The target is ferrous iron transport protein A from Actinomycetes.

Target sequence: MQSPLDLLASLPLNTRVVVRRRLDDGFTDSLGDLIARDGTSCTVRTRRGDDVVLLSDVAAAKTVPPPPPRRAPRRGTA

Starting nanobody, numbered sequentially along the chain: EVQVVESGGGLVQPGGSLRLSCAASGFSSDLLFRDFGWYRQAPGNQHERVAIIDTDGNTIYPDSVKGRFTISRDNAKNTGYLQMNSLKSEDTAVYYCATHTLSTGGNTYDYWGQGTQVTVSS

Backbone model:
């Protein structure tokens, strides 16, 4: 719909996002709050820390709703 | 439960073609990304990635297969495909499909199929 860069430039700061970067041999994702941006990068505050993402590496970006609370067991990922 | 099943392997002459299929099922509804990846392993070697496609159609290929292999997907059927053209003897391997998922909660899961043999031989 909208390009990923146009989306990231337009969103209010603190919007929850996922930003996917292209690597030589795969993708990597930064999921968290969009806390900063400038003309060359954005910063996503993830649960593991702050990811500074070069916009030239971005393959996809989406807004993300909060995870649903309905799953009662706290089943970690494998 | 997510299941991943490959099909389409076999014996083919050099220069020939094969199309592999990867049927996946059982995905939850809370996924941000659901990638298909194709990997191969010949005896004595590490796994080699040969293609990845994400939900949005972004693809990545290593140089060893670029121009010869094409990954695609049919999202309505939860199926990924690998079209392999101009096959060479060095493409002989067990080929594995994987799905790599990311949930809205930030959880990642990888699901692997059992593998399908591709043999390129005269």
């Amino acid at each position: 719909m909208q390009s990923p860069l146009d989306l990231l430039a337009s969103l209010p700061l603190n919007t929850r996002v996922v930003v996917r970067r292209r690597l030589d041999d795969g993708f990597t994702d930064s999921l968290g709050d969009l806390i900063a941006r400038d003309g060359t990068s954005c910063t996503v505050r993830t649960r593991r820390g702050d990811d500074v993402v070069l916009l030239s590496d971005v393959a996809a970006a989406k807004t993300v709703p909060p995870p649903p609370p309905r799953r009662a067991p706290r089943r970690g990922t494998a | 439960e997510v299941q991943v099943v490959e099909s389409g392997g076999g014996l083919v002459q050099p220069g020939g073609s094969l199309r592999l299929s990867c049927a996946a099922s059982g995905f939850s509804s809370d996924l941000l990304f659901r990638d298909f990846g194709w990997y191969r392993q010949a005896p004595g070697n590490q796994h080699e990635r040969v293609a990845i496609i994400d939900t949005d159609g972004n693809t990545i290929y290593p140089d060893s297969v670029k121009g010869r292999f094409t990954i695609s997907r049919d999202n309505a059927k939860n199926t990924g495909y690998l079209q392999m053209n101009s096959l060479k003897s060095e493409d002989t391997a067990v080929y594995y499909c994987a799905t790599h998922t990311l949930s809205t909660g930030g959880n990642t899961y990888d699901y692997w199929g059992q593998g399908t043999q591709v043999t390129v031989s005269s």

All structures and binding outcomes here are computed predictions, not measurements.

Q: In the binder's CDR3, L102 rests against target D29, T104 meets target V64 and has a backbone hydrogen bond with R16, and N107 grazes target R47 and T77. Do the swaps L102N, T104L and N107T together predict a better or a worse binder?

A: A far worse one. The variant cannot be placed reliably on the target, so the starting design remains the running best. Losing leucine's nonpolar bulk at 102 may contribute, but this round cannot separate the swaps.

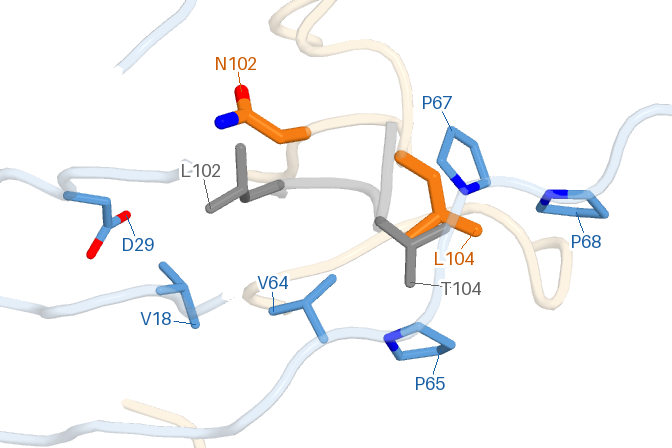
T104L and L102N overlaid on the earlier pose near target V18, D29 and V64, with old side chains gray, new ones orange and target residues blue. Each close-up shows one of several predicted models, with close polar atoms joined by dashes; only those that persist from model to model count as bonds in the text.

Q: Binder L32 in CDR1 touches target V18, L31 and V64, with a backbone hydrogen bond to K62. Binder T104 meets target R16 and V64, while binder G106 brushes target L31 and R47. Is the L32V, T104I, G106D variant predicted to be stronger or weaker than the running best?

A: Stronger, and it becomes the running best. V32 gives up only L31. I104 keeps threonine's contacts and reaches target P65, P67 and P68, whose rings suit a nonpolar partner. D106 settles against L31 and R47, forms salt bridges with target R47 and R48, and takes over a backbone hydrogen bond to R47 from binder G105. Binder L102 also gains target L31. Both packing and charge pairing could contribute.

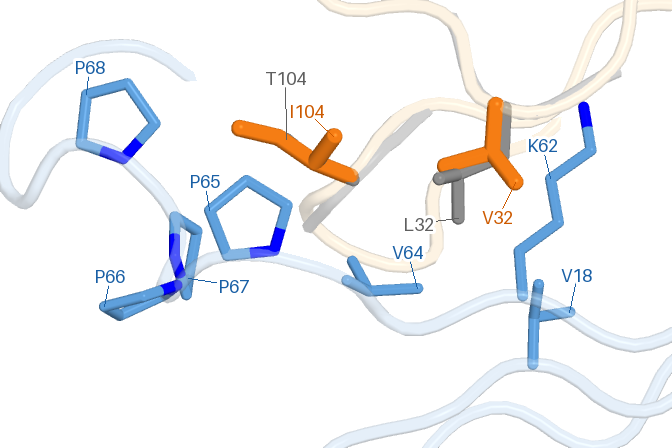
T104I and L32V beside target V18, K62, V64 and P65 through P68.

Q: Binder V32 contacts target V18, K62 and V64, binder D106 engages target L31, R47 and R48, and D110 in CDR3 has no lasting target contact. Up, down or flat: how do V32L, D106G and D110T affect predicted binding?

A: Flat, and the running best stands. L32 regains L31, while G106 loses the arginines and only skims L31. Binder L102 loses target L31, and binder I104 loses target P67. Holding level with positions 32 and 106 reverted suggests that I104 supplies much of the earlier gain, although D110T clouds the comparison.

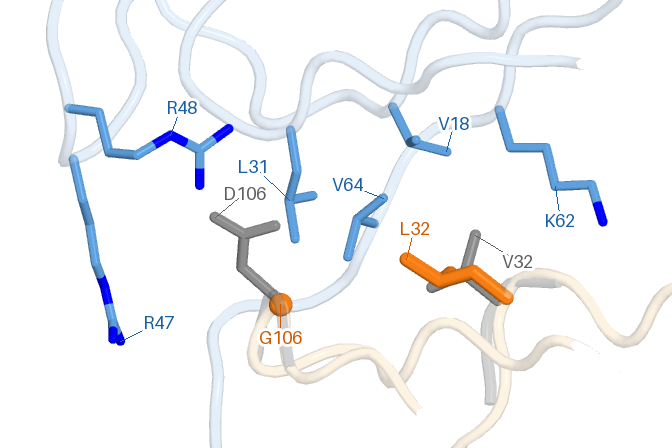
V32L and D106G with target V18, L31, R47, R48, K62 and V64.

Q: F33 in the binder's CDR1 nestles among target V18, R20, D29, A60 and K62. Is F33M expected to make a better or a worse binder?

A: A much worse one, with no dependable bound arrangement. Methionine is also hydrophobic, but its flexible chain probably cannot cover these strand residues as a flat ring does.

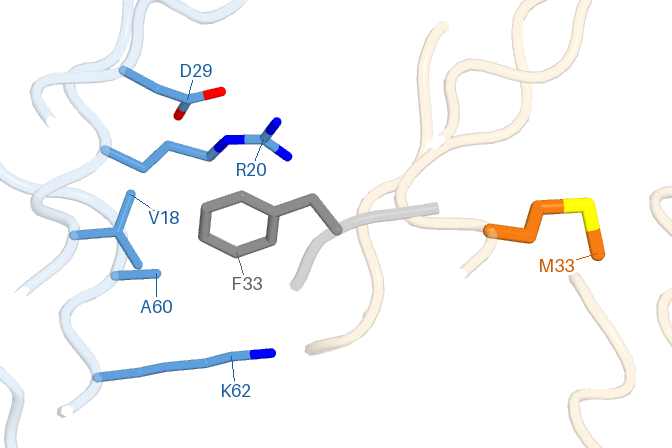
F33M overlaid on the earlier pose among target V18, R20, D29, A60 and K62.

Q: Binder R34, also in CDR1, makes no consistent contact with the target. Is R34K modelled as stronger or weaker than the running best?

A: Stronger, and the swap is carried forward. Lysine keeps the positive charge and likewise has no regular partner on the target, so the contacts do not explain the gain.

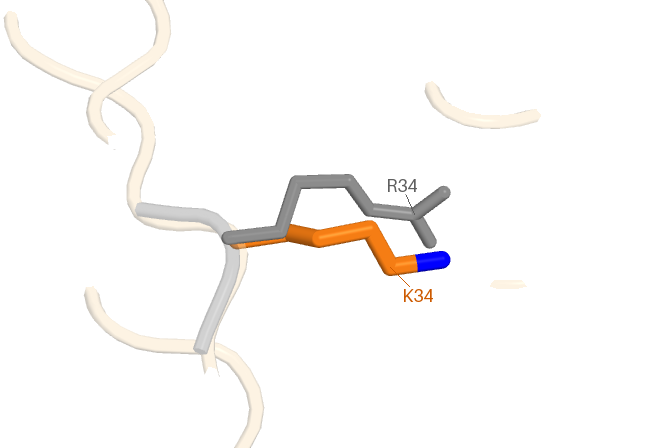
R34K, with no target residue near enough to draw.

Q: Binder F33 lies against target V18, R20, D29, A60 and K62. Does F33Y send predicted binding up or down, or leave it flat?

A: Sharply down, and no trustworthy complex emerges. Tyrosine adds only a hydroxyl, which suggests that the site lacks either room or a suitable partner for a polar group at the ring's tip.

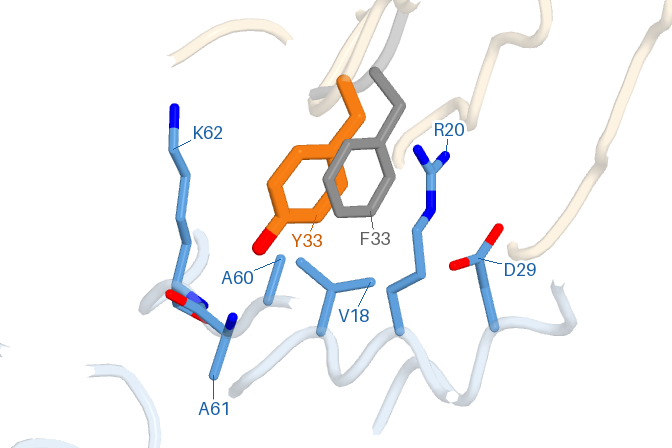
F33Y among target V18, R20, D29, A60, A61 and K62.

Q: D54 in the binder's CDR2 forms a salt bridge with target R20 and touches target F27. Does D54W predict a better or a worse binder?

A: A far worse one, whose position on the target is uncertain. Tryptophan removes a negative charge that complements R20, and its bulk may crowd the site.

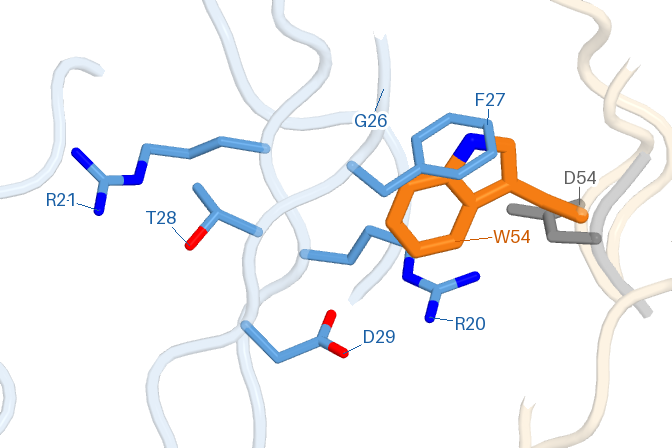
D54W overlaid on the earlier pose near target R20, F27 and D29.

Q: Binder V32 contacts target V18, K62 and V64; binder L102, target D29 and L31; and binder I104, target R16, V64 and P65. Is the V32L, L102F, I104Y variant computed to be stronger or weaker than the running best?

A: Much weaker. L32 trades V64 for L31, F102 adds V18, and Y104 keeps V64 and P65 but loses the backbone hydrogen bond with R16. The larger rings may push CDR3 out of alignment, though no single swap can be blamed.

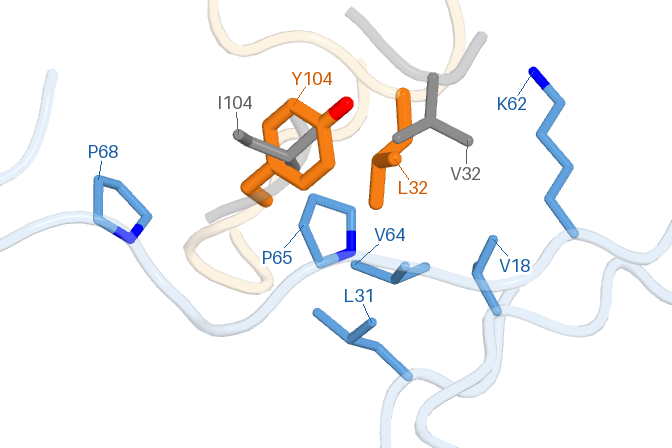
I104Y and V32L beside target V18, L31, K62, V64 and P65.

Q: The ring of binder F33 meets target V18 and A60 as well as the charged R20, D29 and K62. Up, down or flat: what does F33D do to predicted binding?

A: Far down, without a reliable placement. Despite the positive residues nearby, a short acid is a poor substitute, probably because it leaves nonpolar surface uncovered and brings a like charge toward D29.

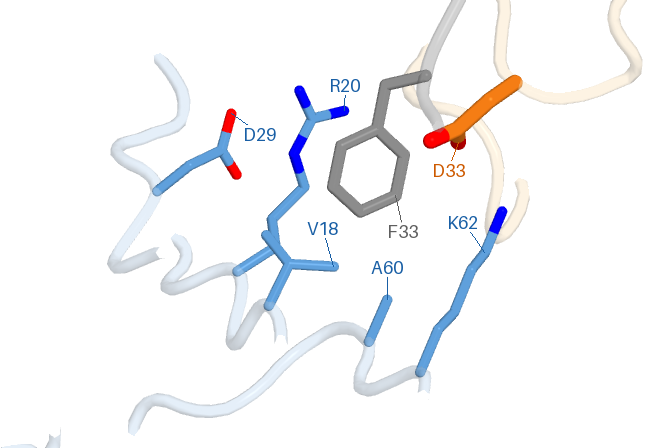
F33D overlaid on the earlier pose among target V18, R20, D29, A60 and K62.

Q: Binder I104 leans on target V64 and P65 and shares a backbone hydrogen bond with target R16. Is I104M expected to give a better or a worse binder?

A: A worse one. Methionine keeps the same partners, so the contacts alone do not account for the drop. Isoleucine's stiffer, branched shape may fit more snugly.

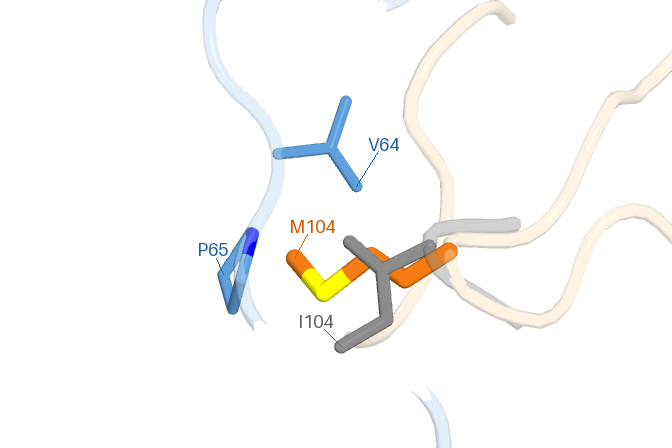
I104M beside target V64 and P65.

Q: T59 in the binder's CDR2 makes a backbone hydrogen bond with target R22. Is T59M predicted to be stronger or weaker than the running best?

A: Much weaker. M59 has no lasting target contact, and the binder shifts on the target. Threonine favors an extended backbone, so it may hold this stretch in the shape the hydrogen bond needs.

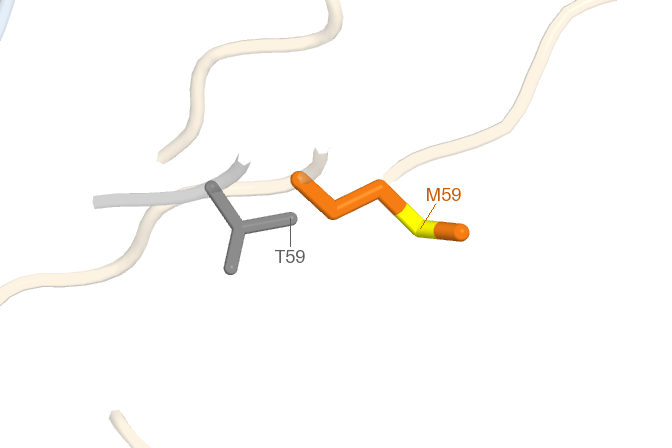
T59M, with no target residue close enough to show.

Q: Binder F33 sits among target V18, R20, D29, A60 and K62, N58 in CDR2 touches target F27, and binder I104 meets target R16, V64 and P65. How do F33Q, N58Y and I104W move predicted binding: up, down or flat?

A: Steeply down, with no credible bound structure. Given the other rounds at position 33, losing phenylalanine could be enough, but the effects of the new aromatic residues cannot be separated from it.

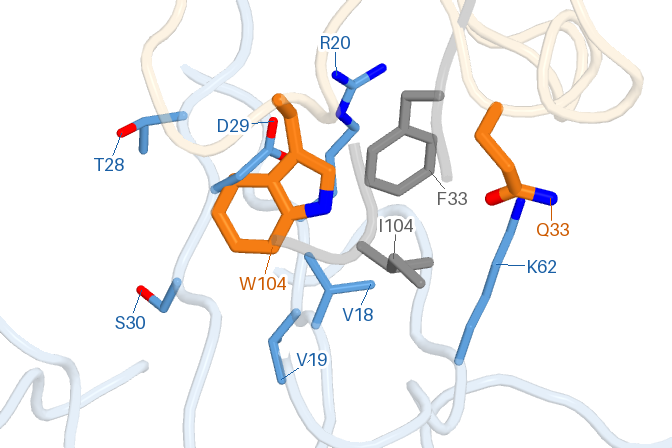
I104W and F33Q overlaid on the earlier pose near target V18, R20, D29 and K62.

Q: I60 in the binder's CDR2 lies along target D25, G26 and F27. Does I60R predict a better or a worse binder?

A: A far worse one that finds no dependable placement. Arginine could in principle pair with D25, but compact nonpolar packing against G26 and F27 seems to matter more.

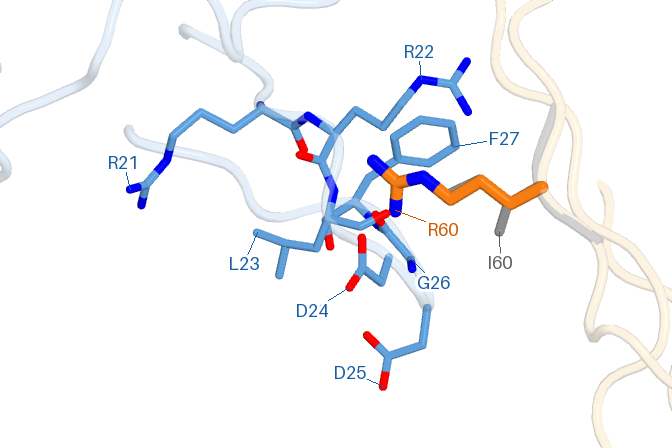
I60R overlaid on the earlier pose beside target R21 through F27.

Q: Binder D35 in CDR1 forms a salt bridge with target R20. Is D35W modelled as stronger or weaker than the running best?

A: Far weaker, and the bound arrangement is uncertain. As at binder position 54, tryptophan removes an acidic partner of R20. Lost charge, added bulk or both could be responsible.

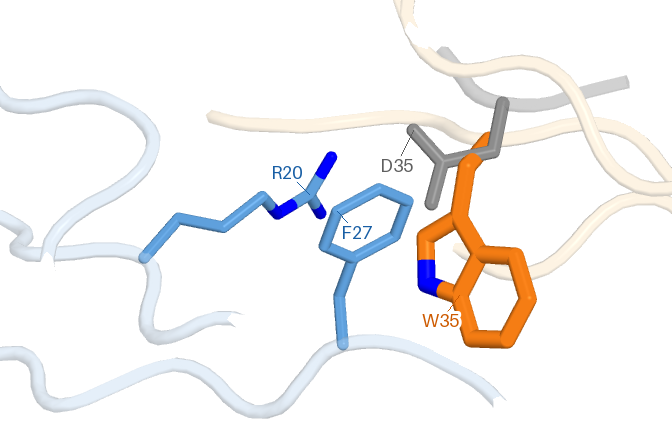
D35W beside target R20 and F27.

Q: T55 in the binder's CDR2 has no regular contact with the target. Up, down or flat: how does T55D affect predicted binding?

A: Up, and the swap joins the running best. D55 has no regular target contact either, but binder N58 gains a hydrogen bond to the backbone of target A59. The aspartate may act indirectly, by adjusting the CDR2 turn.

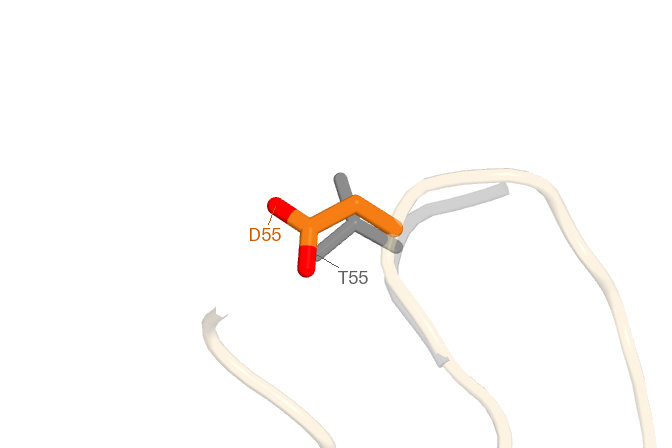
T55D, with no target residue near enough to appear.

Q: Binder D106 touches target L31, forms salt bridges with target R47 and R48, and has a backbone hydrogen bond with R47. Is D106I expected to make a better or a worse binder?

A: A much worse one. I106 lies against L31 and R47 but loses the salt bridges and the hydrogen bond. Glycine also lacks these bonds and is tolerated alongside other swaps in round 3, so charge is probably not the whole story. A branched, hydrophobic residue may also strain the loop or sit poorly beside the arginines.

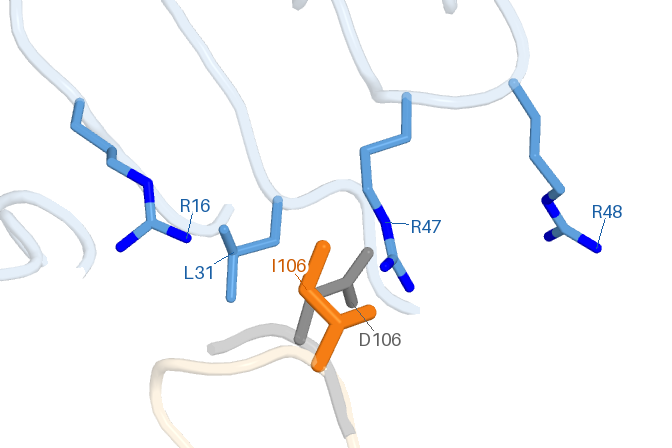
D106I with target R16, L31, R47 and R48.

The best design overall carries L32V, R34K, T55D, T104I and G106D. It is predicted to bind far better than the starting nanobody, and its interface is modelled with confidence.

Final sequence: EVQVVESGGGLVQPGGSLRLSCAASGFSSDLVFKDFGWYRQAPGNQHERVAIIDDDGNTIYPDSVKGRFTISRDNAKNTGYLQMNSLKSEDTAVYYCATHTLSIGDNTYDYWGQGTQVTVSS

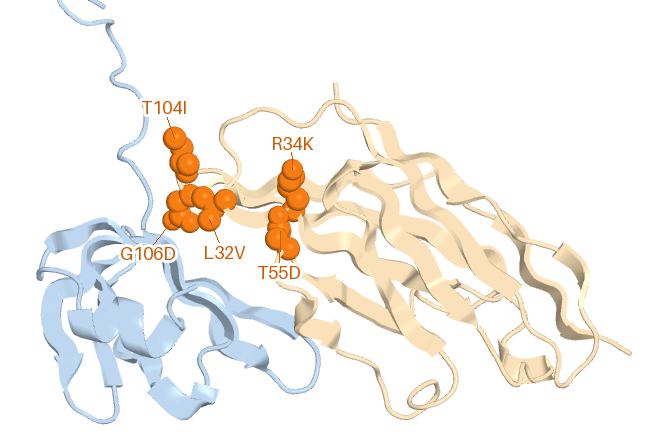
The whole final complex, with the target pale blue, the binder pale orange and side chains that differ from the start as orange spheres.

Against this target, the predictions favor phenylalanine at binder position 33, covering the strand surface around target V18 and A60, and aspartates at 35 and 54 to pair with target R20. In CDR2, they favor threonine at 59, with its backbone bond to target R22, and isoleucine at 60, which joins binder I52 and N58 around target F27.

In CDR3, they favor isoleucine at 104 against target V64 and the neighboring prolines, and aspartate at 106 beside target R47 and R48, though glycine appears tolerable there. Leucine stays at 102, and either valine or leucine seems acceptable at 32. Binder K34 and D55 improve the predictions without steadily touching the target.

The predictions argue against replacing binder F33, even with tyrosine, and against tryptophan at 35 or 54, methionine at 59 or 104, arginine at 60 and isoleucine at 106. Aromatic residues at 102 and 104 also look unpromising, although they are tried only alongside other swaps.